Interviewer: The target is a helix-turn-helix protein from Bacteroidota, possibly a single domain of it: MKEISSEEKRLLINLANRIKSLRIEKGYSNYEHFANDSGISRTQYGRYEQGDNLKFLTLCKVLDGLGITLKEFFSEGFDH

The starting binder is a nanobody, numbered sequentially along its chain: QVKLQQSGGGLVQPGGSLRLSCAASESVFNIYRTGWYRQAPGNQRELVATISGLGFTNYADSVKGRFTISRDNAKNTVYLQMNNLEPGDTAVYYCNLEQKIARFKYRNYWGQGTQVTVSS

Predicted starting complex, target first:
């Protein structure tokens, strides 16, 4: 099993929290409904909100579903 | 004012191909997404294909593998290449451009519509 550092875990949690908070702000209380409307597997999307590492292009697909730019996505929740 | 001008529709036999074009009258900043929708008589307008400002594509299941969306930023134009057309593809096709104006707020532009008819 691959071990990740505490700092790496913190980054992945920040990523998951940012994705989740923006989904809720967009008006989706149900993450499976958001995944369906975004063309993303419900199982895969659930893992992204749980802190799974994801590829950059996968993040871009999530951002496409959110209607959020890369600039907006990274504007808060990471540099603390 | 931004105008979307569509071209390229028409009548075609099953198995044939068409290429739809949608040209914006000027550059649009902060494009979130552009794409194609279609509406057959008695049906709701449905998504066919989209391409995001980052280049990510999305297709309706019914057209995957047959249709390809592409974009030419220098010409402010989006294209839909439609191959292996079927009678079920008969519809009025509309291009759409979503311009991001604020977080979760978009301005939509629609083309005039172009008829695609696939008849045996």
């Amino acid at each position: 099993m691959k071990e990740i550092s505490s700092e790496e875990k913190r980054l992945l949690i920040n990523l998951a929290n940012r994705i989740k908070s923006l989904r809720i702000e967009k008006g989706y209380s149900n993450y499976e409904h958001f995944a369906n409307d975004s063309g993303i597997s419900r199982t895969q999307y659930g893992r992204y909100e749980q802190g799974d590492n994801l590829k950059f292009l996968t993040l871009c697909k999530v951002l496409d579903g959110l209607g959020i730019t890369l600039k907006e996505f990274f504007s808060e929740g990471f540099d603390h | 004012q931004v105008k979307l001008q569509q071209s390229g529709g028409g009548l075609v036999q099953p198995g044939g191909s068409l290429r739809l074009s949608c040209a914006a009258s000027e550059s649009v900043f902060n494009i979130y997404r552009t794409g194609w929708y279609r509406q057959a008589p008695g049906n709701q307008r449905e998504l066919v294909a989209t391409i995001s400002g980052l280049g990510f594509t999305n297709y309706a299941d019914s057209v995957k593998g047959r249709f390809t969306i592409s974009r030419d930023n220098a010409k402010n134009t989006v294209y839909l290449q439609m191959n292996n057309l079927e009678p079920g593809d008969t519809a009025v096709y509309y291009c759409n451009l979503e311009q991001k104006i604020a977080r979760f707020k978009y301005r939509n532009y629609w083309g005039q519509g172009t008829q695609v008819t696939v008849s045996s």

How does it sit on the target?

Designer: The structures and binding verdicts here are all computed, not measured. In the nanobody's CDR1 loop, Tyr32 hydrogen-bonds to the backbone of target Asp64 and rests against Gly67. In CDR2, Phe56 lies against target Lys61. In CDR3, Lys100 and Tyr106 hydrogen-bond to the target's Gly67 backbone, while Lys100 and Arg103 form salt bridges with target Glu72 and Glu25, respectively. Binder Phe104 covers target Leu22, Glu25, Lys26 and Ile68.

Interviewer: Each candidate mutates the best nanobody so far, the parent sequence. After Phe56 to Leu, how well does it bind?

Designer: Probably less well than before. The ring lies against target Lys61, and with leucine no reliable pose emerges. A flat aromatic face may suit lysine's long hydrocarbon stem better than a smaller, branched side chain.

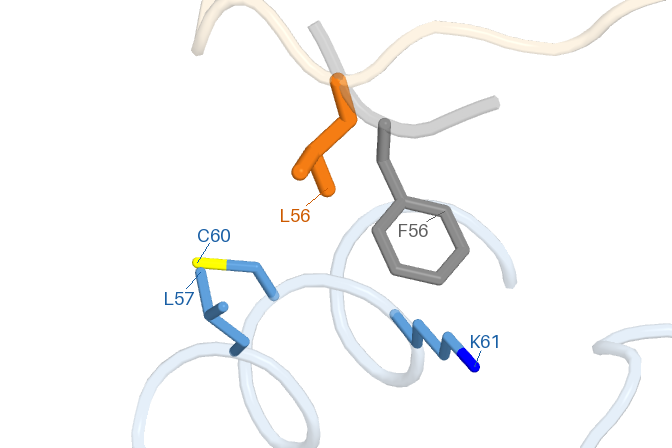
Phe56 to Leu, with the old side chain gray, the new one orange, and target Leu57, Cys60 and Lys61 blue. Throughout, dashed lines are the polar contacts of just the one model drawn; the text follows the consensus of the predictions, so the two can differ.

Interviewer: Should I expect Leu54 to Phe, in CDR2, to boost binding?

Designer: Yes, a boost is predicted. Leucine only grazes target Cys60, whereas phenylalanine settles against Cys60, Leu63, Asp64 and Leu70, apparently filling a largely hydrophobic patch. Binder Arg103 also gains contact with target Leu22. Phe54 joins the parent sequence.

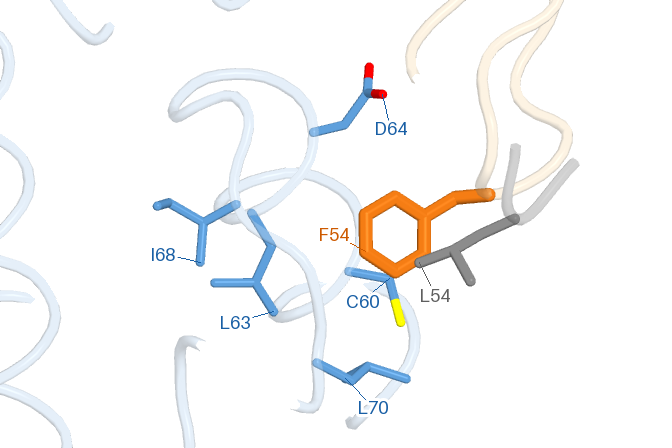
Leu54 to Phe beside target Cys60, Leu63, Asp64 and Leu70.

Interviewer: Where does a candidate with Val28 to Ile, Phe29 to Glu and Phe54 to Leu stand?

Designer: Behind the parent sequence in predicted binding. Positions 28 and 29, in CDR1, make no lasting target contact before or after. Leu54 gives up the hydrophobic patch and just brushes target Asp64, making that reversal the likeliest cause, though it is not isolated here.

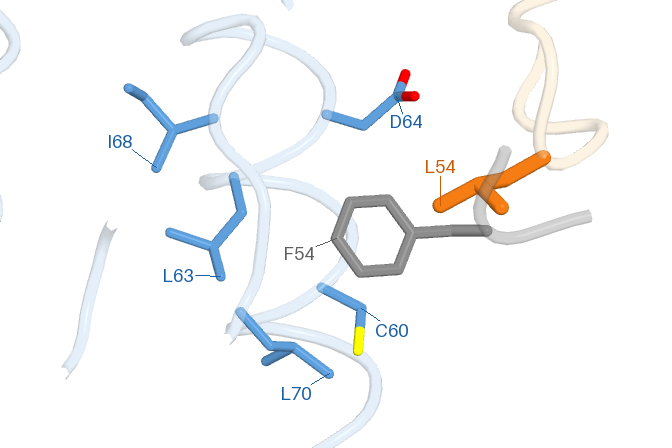
Phe54 to Leu beside target Cys60, Leu63, Asp64 and Leu70.

Interviewer: How well does it bind after Tyr32 to Ala, Arg33 to Phe and Tyr106 to Phe?

Designer: Less well, by prediction. Ala32 loses tyrosine's contacts with target Asp64 and Gly67. Phe106 still meets target Gly67 but lacks the hydroxyl for a hydrogen bond. Position 33 hardly reaches target Asp64 either way, and binder Phe56 loses its packing there. The lost hydrogen bonds plausibly contribute.

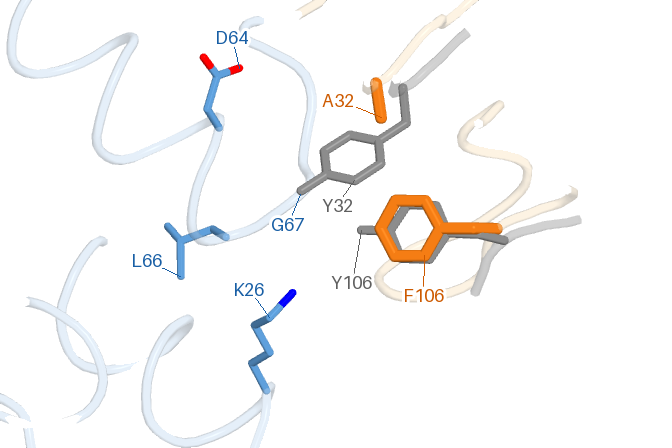
Tyr106 to Phe and Tyr32 to Ala near target Lys26, Asp64, Leu66 and Gly67.

Interviewer: Should Arg33 to Tyr, Ser52 to Lys and Arg103 to Asn strengthen binding?

Designer: No, expect a steep decline, with no dependable pose. In the parent sequence, Ser52 hydrogen-bonds to target Asp64 and Arg103 pairs with target Glu25, while Arg33 makes little contact. Lysine may be too long for serine's place, and neutral asparagine cannot form a salt bridge, but the effects are inseparable.

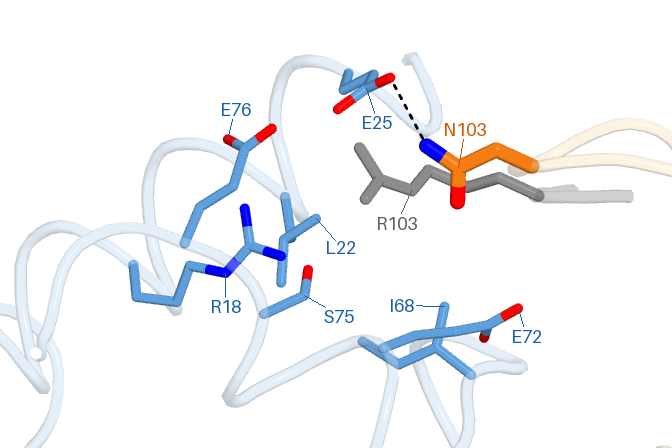
Arg103 to Asn near target Arg18, Leu22, Glu25 and Glu72.

Interviewer: Where do Phe54 to Leu, Lys100 to Arg and Phe104 to Gly leave the binder?

Designer: Far behind the parent sequence, as modelled, and without a convincing pose. Arginine keeps the charge that pairs with target Glu72, but the rings covering the target's Leu63 and Ile68 patches both disappear. Losing so much packing could explain it.

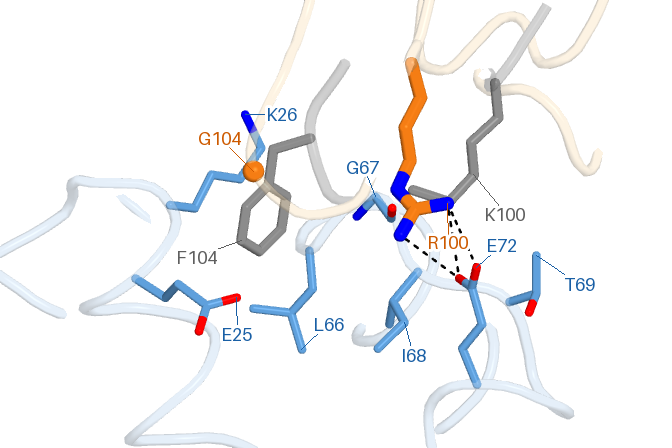
Lys100 to Arg and Phe104 to Gly near target Glu25, Lys26, Ile68 and Glu72.

Interviewer: After Gly53 to Ser, Lys100 to Arg and Ile101 to Val, how well does it bind?

Designer: Better than before, the prediction says. Arg100 keeps the hydrogen bond to target Gly67 and loses the Glu72 salt bridge, but lies along Gly67 and Ile68 as well as Thr69. That broader contact may help. Positions 53 and 101 have no steady contact before or after, yet no mutation can take sole credit. All three carry forward.

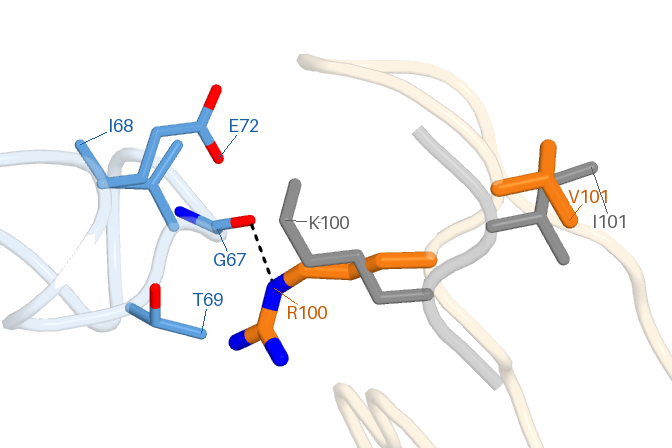
Lys100 to Arg and Ile101 to Val near target Gly67, Ile68, Thr69 and Glu72.

Interviewer: Should I expect a boost from Phe104 to Leu?

Designer: No, expect a large drop. Phenylalanine spans target Leu22, Glu25, Lys26 and Ile68, and the leucine candidate cannot be placed with confidence. Hydrophobicity alone seems insufficient without the ring's breadth.

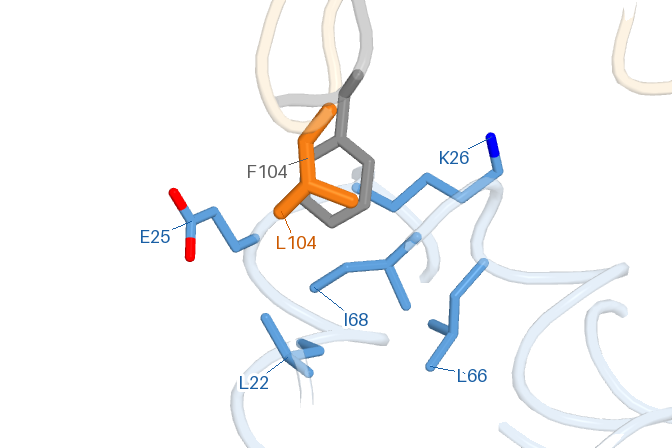
Phe104 to Leu beside target Leu22, Glu25, Lys26 and Ile68.

Interviewer: How does combining Phe54 to Leu, Arg103 to His and Tyr106 to Lys compare with the parent sequence?

Designer: It is predicted to fall far behind, with no settled pose. Arg103 forms salt bridges with target Glu25, Glu72 and Glu76, which shorter, mostly neutral histidine is unlikely to preserve. The candidate also removes the Phe54 ring and the tyrosine bonded to target Gly67, so several losses may add up.

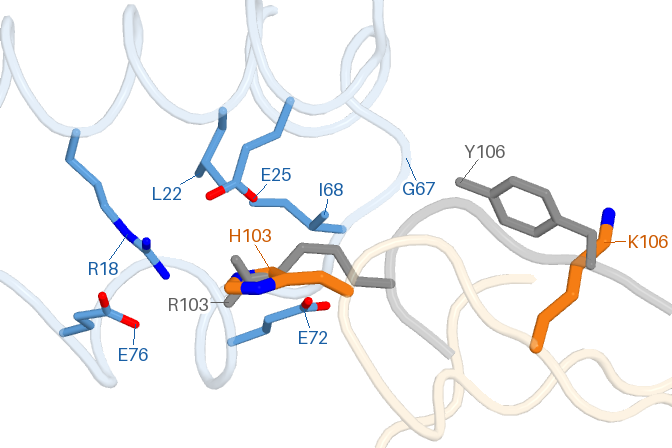
Arg103 to His and Tyr106 to Lys near target Glu25, Gly67, Glu72 and Glu76.

Interviewer: How is binding after Ser52 to Gly, Gln99 to Arg and Tyr106 to Trp?

Designer: Far better in the prediction, and the pose shifts. Trp106 trades tyrosine's bond to target Gly67 for one to the Leu66 backbone, laying its larger ring against Glu25 and Lys26. Gly52 loses serine's bond to target Asp64, and Arg99 skims target Gly67 and Thr69, where glutamine has no steady contact.

CDR1 changes its grip too: Tyr32 lets go, Ile31 meets target Thr69, and Arg33 bonds to the target's Asp37 backbone, despite approaching positively charged Lys26. The gain belongs to the three mutations together, and all are kept.

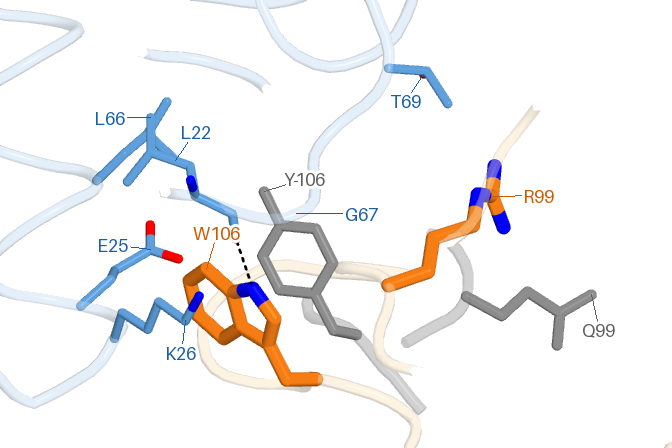
Tyr106 to Trp and Gln99 to Arg near target Glu25, Lys26, Leu66 and Thr69, with the old binder laid onto the new pose.

Interviewer: Should Val28 to Ile alone improve binding?

Designer: No, expect about the same. Neither side chain holds on to the target, so the extra carbon presumably has little to do. The parent sequence keeps valine.

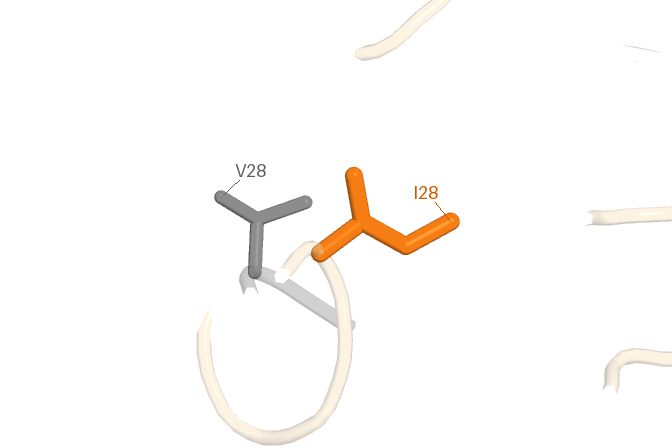
Val28 to Ile, with no target residue close enough to draw.

Interviewer: Where does Arg103 to Trp stand?

Designer: Far behind the parent sequence in computed binding. Arginine now only brushes target Glu25 and Glu76, whereas tryptophan presses against Arg18, Ile68, Glu72 and Phe73. Other contacts come and go, with binder Ile31 leaving target Thr69. The contacts do not readily explain the drop, though positive charge near these glutamates may matter.

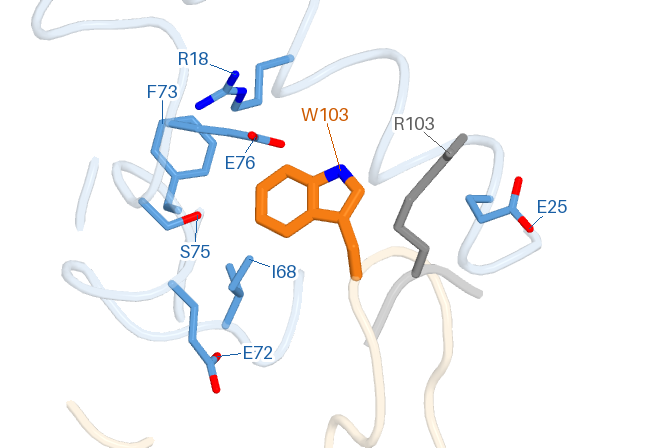
Arg103 to Trp near target Arg18, Ile68, Glu72 and Phe73.

Interviewer: After Gly52 to Val, Arg99 to Pro and Phe104 to Leu, how well does it bind?

Designer: Much less well, by prediction, with no trustworthy pose. Gly52 and Arg99 touch the target only lightly, but valine adds bulk near target Asp64 and proline could distort CDR3. Leu104 removes the ring resting on target Glu25. Any of these might contribute.

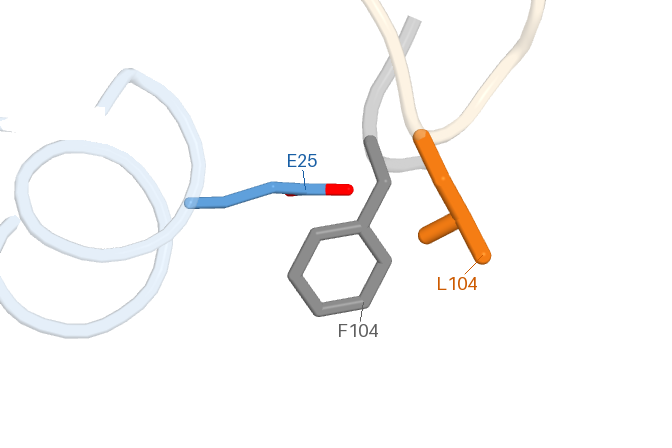
Phe104 to Leu beside target Glu25.

Interviewer: Should I expect Arg99 to Tyr to help?

Designer: No, expect a decline. Both side chains merely graze target Gly67, so the effect may be indirect. Binder Trp106 gains a hydrogen bond to target Glu25, but Ile31 leaves target Thr69 and Arg100 loses its backbone bond with target Gly67.

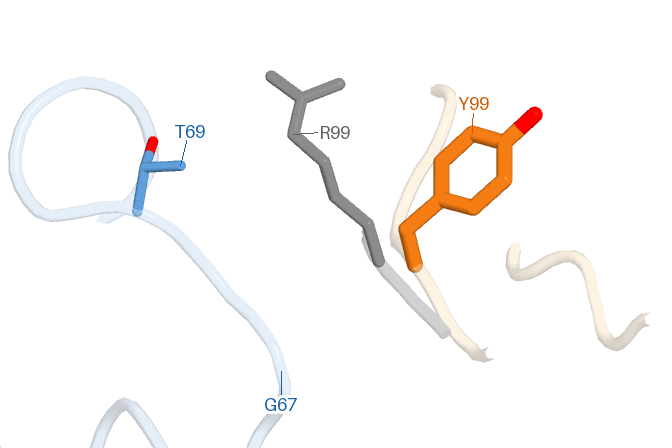
Arg99 to Tyr near target Gly67 and Thr69.

Interviewer: Where does Trp106 to Phe stand against the parent sequence?

Designer: Far behind, as predicted. Phenylalanine lacks tryptophan's hydrogen-bonding ring nitrogen, and it rests on target Gly67 instead of engaging Glu25, Lys26 and Leu66. The pose shifts, restoring binder Tyr32's earlier contacts while Ile31 and Arg33 lose their newer ones. This suggests tryptophan supports the newer arrangement.

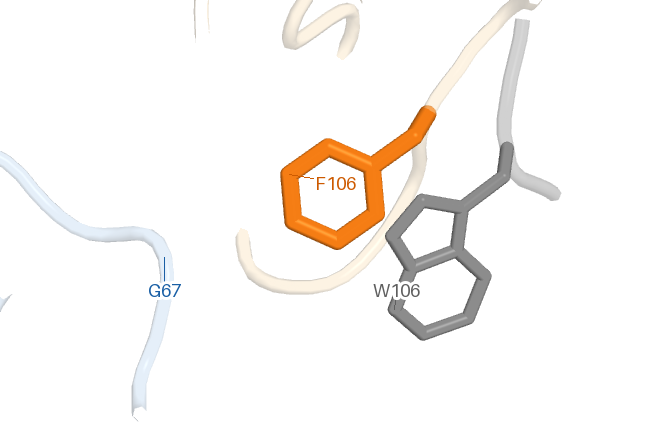
Trp106 to Phe beside target Gly67, with the old binder laid onto the new pose.

Interviewer: How well does it bind after Ile31 to Leu?

Designer: Better than before, in the model. Both isomers rest on target Thr69, and binder Trp106 gains a hydrogen bond to target Glu25. Different branching may ease the fit, though the local contact does not show why. Leu31 is kept.

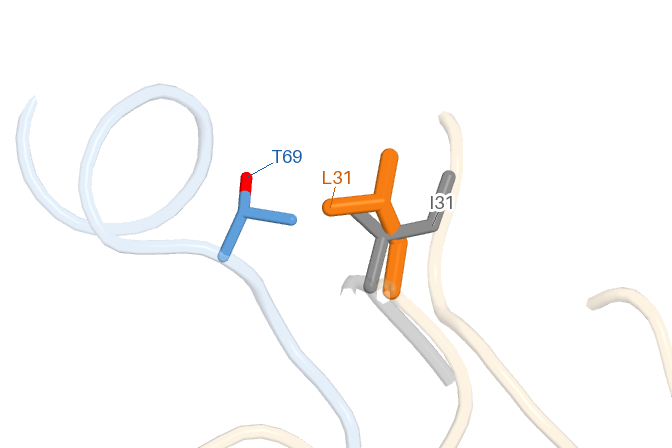
Ile31 to Leu beside target Thr69.

Interviewer: Should I expect Arg33 to Glu, Phe56 to Ile and Ala102 to Pro to boost binding?

Designer: No, expect a sharp decline, with no credible pose. Arg33 donates hydrogen bonds to the backbones of target Asp37, Asp64 and Gly65, which glutamate's side chain cannot do. Ile56 removes a ring covering target Cys60, Lys61 and Asp64. Ala102 scarcely meets target Glu25 and Glu72, but proline could strain its loop. The causes cannot be separated.

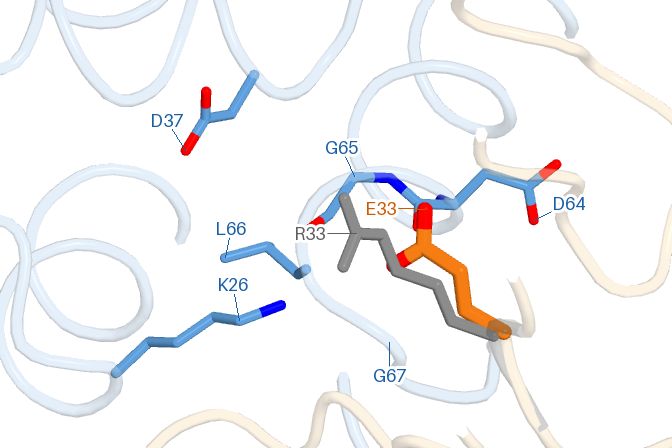
Arg33 to Glu near target Lys26, Asp37, Asp64 and Gly65, with the variant laid onto the earlier design's pose.

Interviewer: Which design is best overall?

Designer: The one carrying Leu31, Gly52, Ser53, Phe54, Arg99, Arg100, Val101 and Trp106. Its modelled interface is confident, and it is predicted to bind far better than the start: QVKLQQSGGGLVQPGGSLRLSCAASESVFNLYRTGWYRQAPGNQRELVATIGSFGFTNYADSVKGRFTISRDNAKNTVYLQMNNLEPGDTAVYYCNLERRVARFKWRNYWGQGTQVTVSS

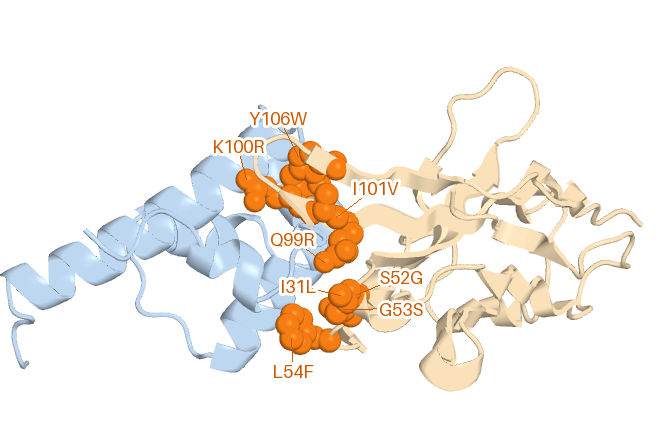
The whole final complex, with the target pale blue, the binder pale orange and side chains that differ from the start as orange spheres.

Interviewer: What does this target want from a binder?

Designer: The predictions favor aromatic rings on two patches. Binder Phe54 and Phe56 cover the target helix from Cys60 to Asp64, while Phe104 and Trp106 lie against target Glu25, with the tryptophan also reaching Lys26.

They also favor arginines: at 33 for the target's backbone oxygens, at 100 for target Glu25 and Glu72 in the final pose, and at 103 for target Glu76. Leucine at 31 suits target Thr69, and arginine beats tyrosine at 99 despite little contact. They argue against swapping the key rings for aliphatic side chains, shrinking Trp106 or trading Arg103's charge for bulk.